The target is ubiquinone/menaquinone biosynthesis C-methyltransferase UbiE.

Target sequence: MQQHSTPASDSDASTTHFGFQSVPENEKARKVAEVFHSVASRYDVMNDLMSGGLHRAWKAFTIGRAAIRPGMKVLDIAGGTGDLAKAFARRAGATGEVWLTDINDSMLRVGRDRLTDAGLLLPTAVCDAERLPFPSGYFDRVSVAFGLRNMTHKDRALAEMTRVLKPGGKLLVLEFSRVAKPLAPVYDWYSFNILPWLGKKVAGDEASYRYLAESIRMHPDQDTLADMMRTAGLERVQYFNLTAGVVALHEGVRLG

Starting nanobody binder, numbered sequentially along the chain: EVQLLESGGGEVQPGGSLRLSCAASGFSVSFSVMSWYRQAPGKQREWVSTIFIKGTTFYAESVKGRFTISRDNAKNTLYLQMSSLRAEDTAVYYCAKHKVDGDVILFVPPEYWGQGTLVTVKP

In silico complex, binder last:
């Protein structure tokens, strides 16, 4: 039986992955935080360069699938700079409740400041998605965009996201995923050669963008993530490939 | 300097009640996000309840309806009223203060912990 270079965390009791490096689990959150502190102030320029501007379309699709209605309670996990939380808050309206959360303090402050500049004051918290400080069955919607790939125990995080959903509530996961096979060699070359070079030239941080490329490669593919969501107790799990699988949106419903 | 001093723990029969107190000094409880956590023998510390600056309260599912978090601004003290106690509530209970920097609440890690008070529910 062959052991993979991309093991699930349950096969490695004391270590996990940070890109292609193996690190102790207690250090992964710190190393991830270091990466995102480095790029927080320049994220829009790099997002546009990495995606060719498509990240706005991917987020618009996610907002549509979330189907936020006035009065809903919504949790935005790894919400970063607040793009999704802003859209959710406007749709949930004055009677709704939208939380912006992230484990990265620096990213969250950028998001808080942007929301304040847009006239929105949302409850905002630094917290660990593997141990959410929220009651069970509290939220109508939970969203995590471009954050799950960085979590140490993805199974624990998915279980917590499911726990805090109401029966009938929906989890949405927007994340980089496995690109269509004919495009994979070109995408891999871009991801490991061009993207880190652009990170060096634009953001002054090649290492952070090399980590991004590596973490995408280590993240579960579309079918594996869907199975992880079912194991966490979600039902009617499905996914949508965006930009030929460069990104996938997974959704699942907590029925009971 | 900040101190959190828990008291009120002890032994109780199933179905009984206890009130835990957390006397705070060095900051105002009324302008802080405060939590109770507990740690049963051999288990990880788990969240029990939070009271926010505006008075909103959150509870873990295992204690909802049985426990009430409150504060007394004049005494600068946080409380946990525990009712209908069960054997599985046996644990060391910790008071915690969360850092609030601007509008951002830091739940990980709590800024300060108390030393803990033991609650034992006899079978």
């Amino acid at each position: 039986m062959q052991q993979h270079s991309t093991p699930a965390s349950d096969s490695d009791a004391s270590t996990t992955h940070f890109g292609f490096q193996s690190v102790p689990e207690n250090e992964k959150a710190r190393k991830v935080a270091e990466v995102f502190h480095s790029v927080a102030s320049r994220y829009d320029v790099m997002n546009d360069l990495m995606s060719g501007g498509l990240h706005r379309a991917w987020k618009a699709f996610t907002i549509g699938r979330a189907a936020i209605r006035p009065g809903m309670k919504v949790l935005d996990i790894a919400g970063g700079t607040g793009d999704l939380a802003k859209a959710f808050a406007r749709r949930a309206g004055a009677t709704g409740e939208v939380w912006l959360t992230d484990i990265n303090d620096s990213m969250l402050r950028v998001g808080r400041d942007r929301l304040t500049d847009a006239g929105l004051l949302l409850p905002t918290a630094v917290c660990d998605a593997e141990r959410l400080p929220f009651p069970s069955g509290y939220f109508d919607r939970v969203s995590v965009a471009f954050g799950l790939r960085n979590m140490t125990h993805k199974d624990r995080a998915l279980a917590e996201m499911t726990r805090v959903l109401k029966p009938g509530g929906k989890l949405l996961v927007l994340e980089f995923s496995r690109v269509a096979k004919p495009l994979a060699p070109v995408y891999d070359w871009y991801s490991f050669n061009i993207l880190p070079w652009l990170g060096k030239k634009v953001a002054g941080d090649e290492a952070s963008y090399r980590y991004l490329a590596e973490s995408i490669r280590m993240h579960p593919d579309q079918d594996t993530l869907a199975d992880m969501m079912r194991t966490a107790g979600l039902e009617r799990v499905q996914y949508f490939n965006l930009t030929a699988g460069v990104v996938a949106l997974h959704e699942g419903v907590r029925l009971g | 300097e900040v101190q959190l001093l828990e008291s009120g723990g002890g032994e109780v029969q199933p179905g009984g009640s206890l009130r835990l107190s957390c006397a705070a000094s060095g900051f105002s409880v009324s302008f802080s996000v405060m939590s109770w956590y507990r740690q049963a023998p051999g288990k990880q510390r788990e969240w029990v309840s939070t009271i926010f600056i505006k008075g909103t309260t959150f509870y873990a599912e295992s204690v909802k309806g049985r426990f009430t978090i409150s504060r007394d601004n004049a005494k600068n003290t946080l409380y946990l009223q525990m009712s209908s106690l069960r054997a599985e509530d046996t644990a060391v209970y910790y008071c915690a203060k969360h850092k609030v920097d601007g509008d951002v609440i830091l739940f990980v890690p709590p800024e300060y912990w108390g030393q803990g008070t033991l609650v034992t529910v006899k079978p």

Every structure and every effect on binding described here is computed, not measured.

Trial 1 makes two replacements in the binder, F to R at position 58 in CDR2 and D to N at position 101 in CDR3. The variant shows much poorer predicted binding than the starting design, which remains the running best. Beforehand, F58 rests against the target's W99, F134, P135 and Y138, and D101 forms a salt bridge with target R109. The variant cannot be placed reliably. A charge in an aromatic patch and the removal of a salt-bridge partner could each be costly.

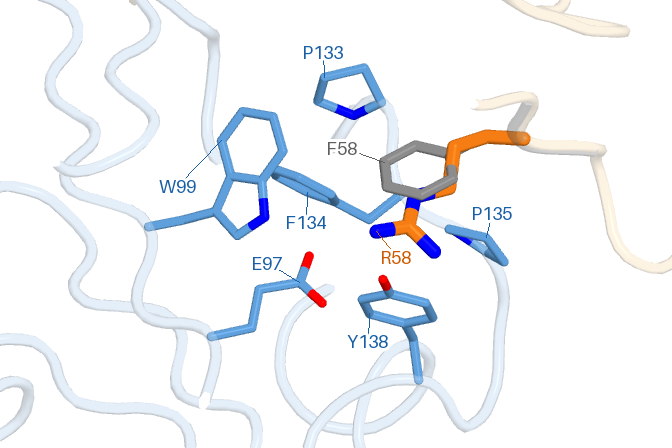
F to R at position 58, overlaid on the earlier pose, with the old side chain gray, the new one orange and target residues including W99, F134, P135 and Y138 blue. In every panel, a dashed line is a polar contact in that particular model; the text goes by what most predictions agree on, which may be fewer bonds.

Trial 2 changes I to Y at position 105 in CDR3. Following this replacement, the complex is predicted to be far less stable. I105 makes backbone hydrogen bonds with the backbone of target strand residues T124 and V126. Tyrosine could make the same bonds, so its ring may simply fit badly, but there is no dependable model to check.

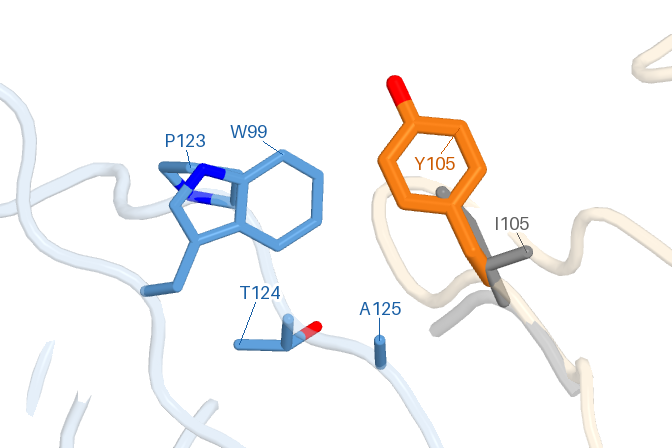
I to Y at position 105, beside target W99, P123, T124 and A125.

In trial 3, the binder bearing V to L at position 108 in CDR3 is expected to underperform the running best. V108 sits against target loop residues C127 and D128, and the variant's placement is uncertain. Both side chains are hydrophobic, which suggests that length or branching matters here.

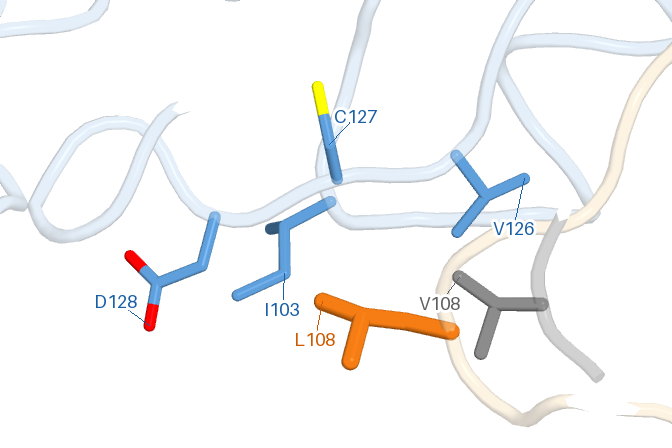
V to L at position 108, near target I103, V126, C127 and D128.

Trial 4 changes L to S at position 106 in CDR3. My read of the prediction is a large gain in affinity. L106 lies against target V126, whereas serine only grazes it, and binder V104 gains contacts with target helix residues R109 and R112. A smaller side chain may let the neighbouring part of CDR3 settle against the helix, so giving up a local contact can pay off elsewhere. This becomes the running best.

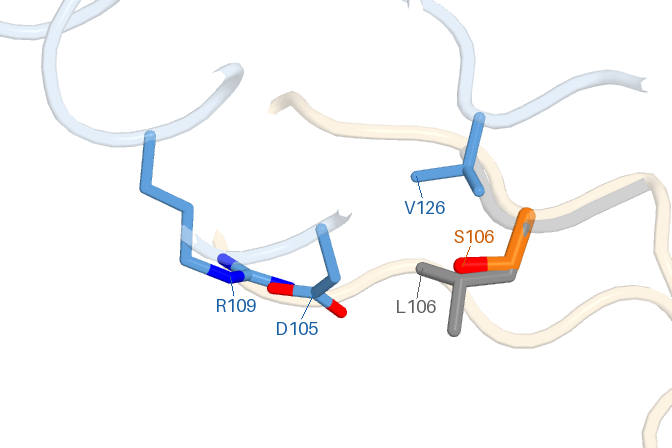
L to S at position 106, with target D105, R109 and V126.

Trial 5 combines F to Y at position 58 with S to Y at position 106. Relative to the running best, the pair is predicted to bind far worse. No trustworthy pose emerges. One replacement adds a hydroxyl where F58 meets the target's aromatic patch, and the other restores bulk beside target V126, so either could be responsible.

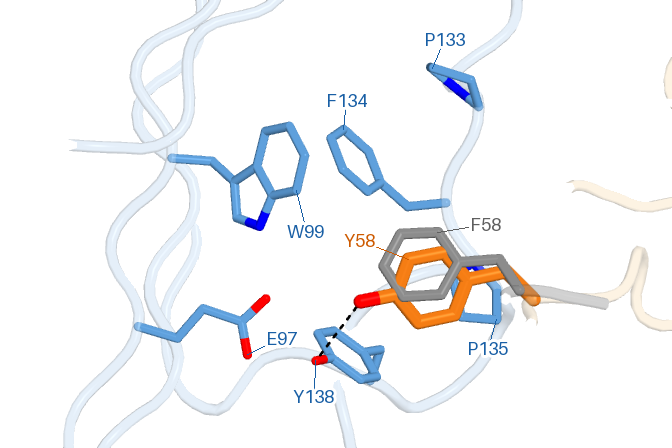
F to Y at position 58, among target W99, F134, P135 and Y138.

In trial 6, were the binder to take on D to Y at position 103 and V to M at position 108, both in CDR3, the expected result would be little change in binding. Y103 gives up the salt bridge from D103 to target R112 but still leans on that arginine and reaches target L121. M108 keeps target C127 and D128 and adds target I103. Meanwhile the pose shifts, and binder V104 loses target R109. The gains and losses may cancel, and neither replacement is kept.

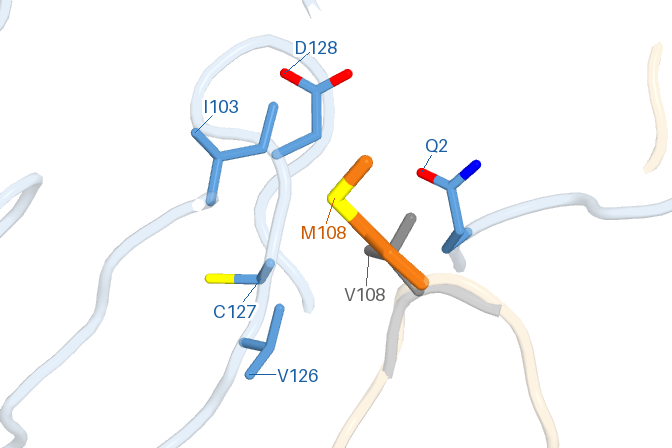
V to M at position 108, with the old binder overlaid on the new pose, near target I103, C127 and D128.

Trial 7 changes V to E at position 104 in CDR3, and the variant shows much poorer computed binding. V104 contacts the target's R109, R112 and T124. Glutamate instead lies against the target's L108 and V126 and forms a salt bridge with R112. New backbone hydrogen bonds appear elsewhere, but binder F58, D101 and D103 lose their packing against target W99, R109 and R112, respectively. Accommodating the charge seems to cost more than the new bonds return.

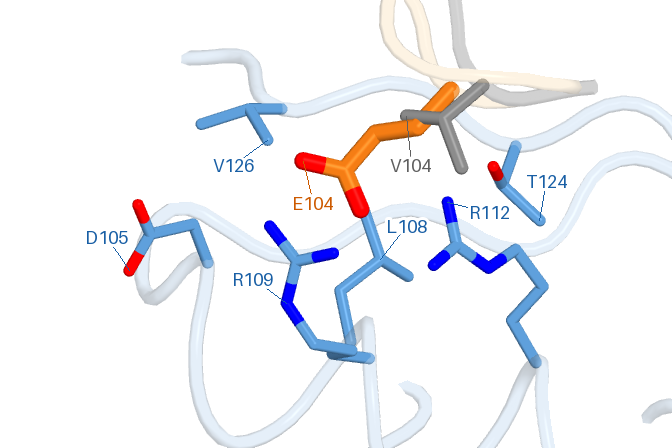
V to E at position 104, with target L108, R109, R112, T124 and V126.

Trial 8 changes F to M at position 58. Following this replacement, the modelled complex is far less stable. Its geometry is unresolved, but methionine is hydrophobic too, so the target's W99, F134, P135 and Y138 probably favor the flat, rigid face of a ring over a flexible chain.

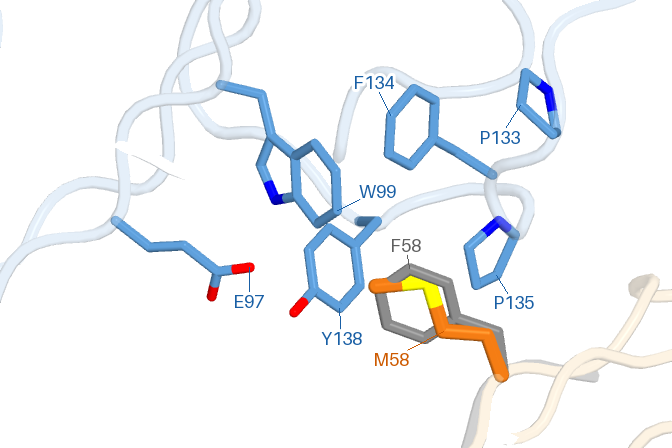
F to M at position 58, facing target W99, F134, P135 and Y138.

In trial 9, the binder bearing D to Y at position 101 and F to S at position 107 is predicted to fall far short of the running best. D101 holds target R109 through a salt bridge, packing and a backbone hydrogen bond. F107, also in CDR3, covers the target's A125, C127 and P133 while pairing with the backbone of target V126. The new contacts cannot be assigned with confidence, and losing the charge, the ring or both could explain the drop.

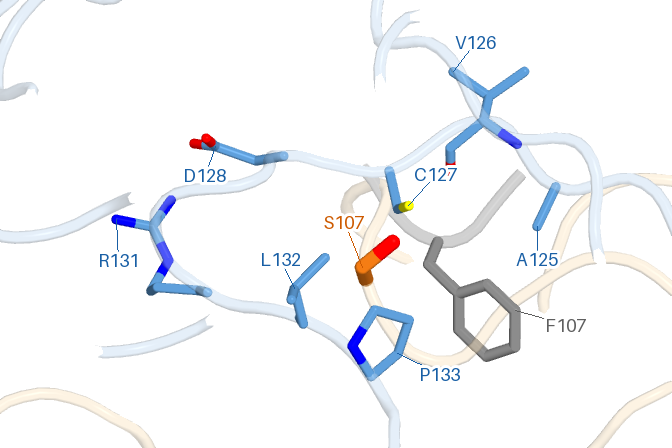
F to S at position 107, overlaid on the earlier pose, near target A125, V126, C127 and P133.

Trial 10 pairs F to Y at position 58 with V to I at position 108. I read the prediction as a large loss in affinity. The replacements look conservative, adding a hydroxyl at the target's aromatic patch and a carbon beside its C127 and D128, yet no reliable pose results. Y58 is shared with trial 5, which makes it a suspect, although neither trial isolates it.

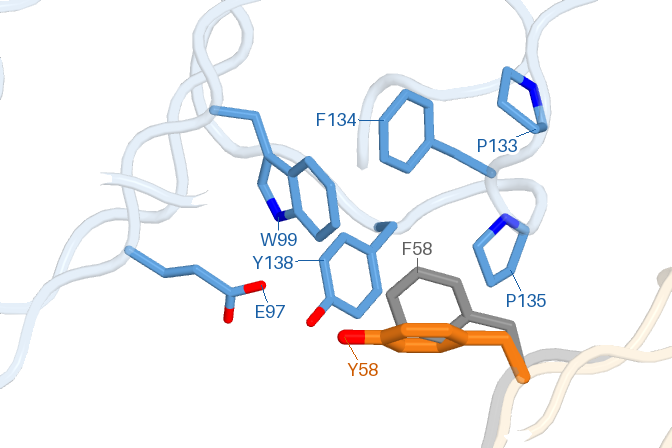
F to Y at position 58, overlaid on the earlier pose, beside target W99, F134, P135 and Y138.

Trial 11 combines D to E at position 101 with V to K at position 108. Relative to the running best, this variant is expected to bind worse. E101 preserves the interactions of D101 with target R109, while K108 trades valine's packing against target C127 and D128 for a salt bridge with D128. Binder G102 gains a backbone hydrogen bond to target R112, but binder D103 and V104 lose packing against target R112 and R109, respectively. As in trial 7, a new salt bridge does not appear to repay lost packing.

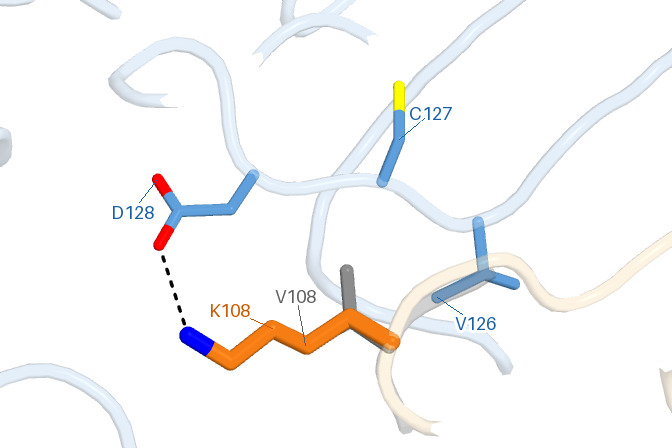
V to K at position 108, next to target V126, C127 and D128.

In trial 12, were the binder to adopt Y to N at position 59 in CDR2 and V to I at position 104, the predicted result would be improved binding. Position 59 only brushes target P135 with either side chain. I104 retains the target's R109, R112 and T124 and also reaches its L108, although binder D101 loses its packing against R109. Fuller hydrophobic contact with the helix is a plausible cause, but the two effects are not separated. Both replacements enter the running best.

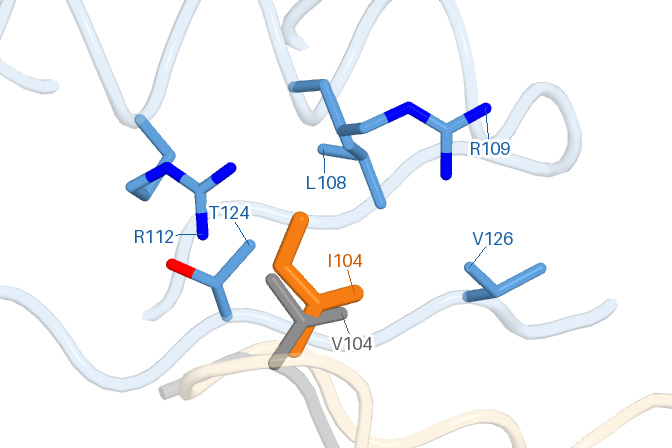
V to I at position 104, with target L108, R109, R112 and T124.

Trial 13 changes D to G at position 103 and S to T at position 106. The variant shows better predicted binding. G103 gives up the salt bridge with target R112 and makes only glancing contact with target T124, while T106 rests against target V126, which serine hardly reaches. Threonine may fill that space without leucine's bulk, and glycine may help the loop turn. Either could account for the gain, and both are carried forward.

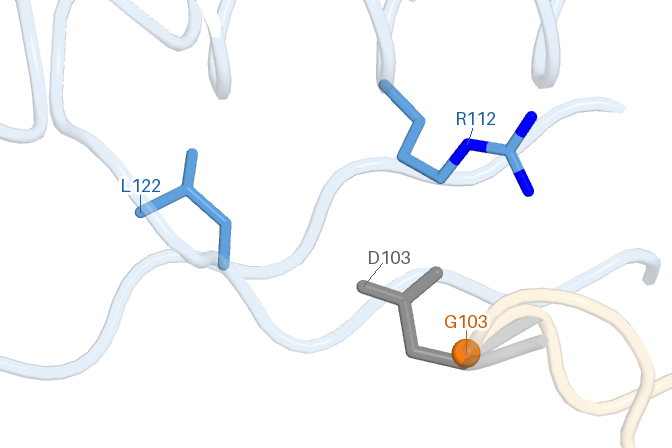
D to G at position 103, near target R112 and L122.

Trial 14 changes V to Y at position 108. Following this replacement, the complex is computed to be less stable. Tyrosine leaves valine's seat on target C127 and D128 and only skims target V126 and R131. Binder I105 picks up target A125, but the binder's framework residue W47 loses target P133. The ring is probably too large to sit where valine does.

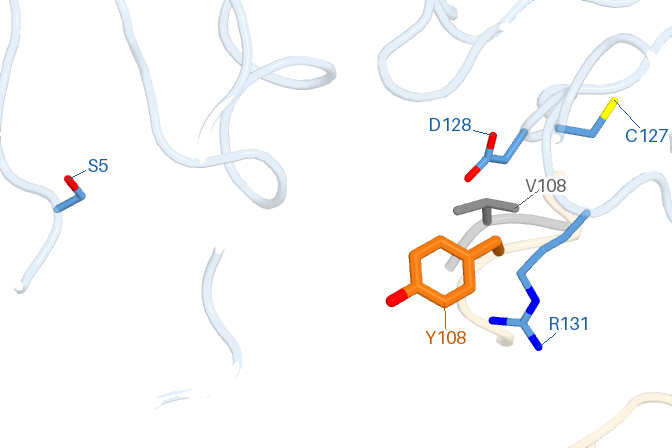
V to Y at position 108, beside target C127, D128 and R131.

In trial 15, the binder bearing F to I at position 58 is predicted to underperform the running best by a wide margin. Isoleucine keeps contact with target P135 but loses the target's W99, F134 and Y138. Together with the methionine result, this suggests that hydrophobicity alone cannot replace a ring spanning the patch.

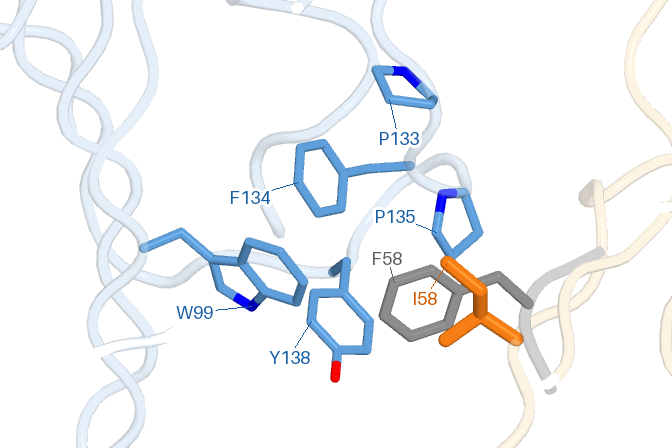
F to I at position 58, among target W99, F134, P135 and Y138.

The best design overall comes from trial 13. It differs from the start by carrying N59, G103, I104 and T106, has a confidently modelled interface, and is predicted to bind far better.

Its sequence is: EVQLLESGGGEVQPGGSLRLSCAASGFSVSFSVMSWYRQAPGKQREWVSTIFIKGTTFNAESVKGRFTISRDNAKNTLYLQMSSLRAEDTAVYYCAKHKVDGGIITFVPPEYWGQGTLVTVKP

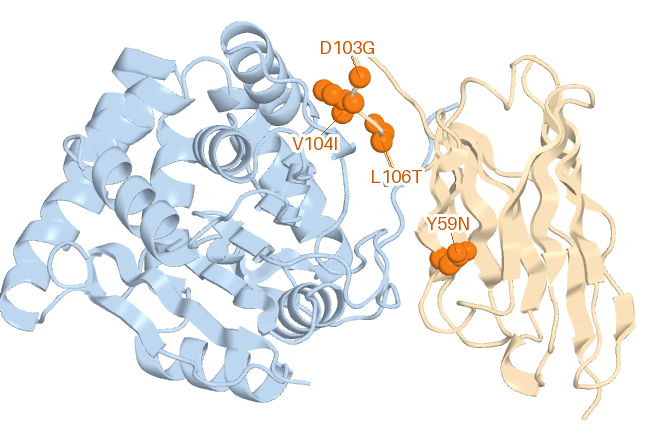
The whole final complex, with the target pale blue, the binder pale orange and the side chains that differ from the start as orange spheres.

Against UbiE, the predictions favor phenylalanine at binder position 58, spanning the target's W99, F134, P135 and Y138 with binder W47 and F52 alongside. They also favor a CDR3 whose I105 and F107 pair with the target's backbone at T124 and V126. Around that pairing, the preferred design has a branched hydrophobic residue at 104 against the target helix, a small residue such as threonine or serine at 106, and compact valine at 108. It keeps an acid at 101 opposite target R109, whereas the salt bridge from binder position 103 appears dispensable.

The predictions argue against methionine or isoleucine at 58, glutamate at 104, tyrosine at 105, leucine at 106, and leucine or tyrosine at 108. With less certainty, because the evidence comes from paired replacements, they also discourage arginine or tyrosine at 58, a neutral residue at 101 and loss of the ring at 107. Across this surface, they favor well-fitted packing over salt bridges gained at its expense.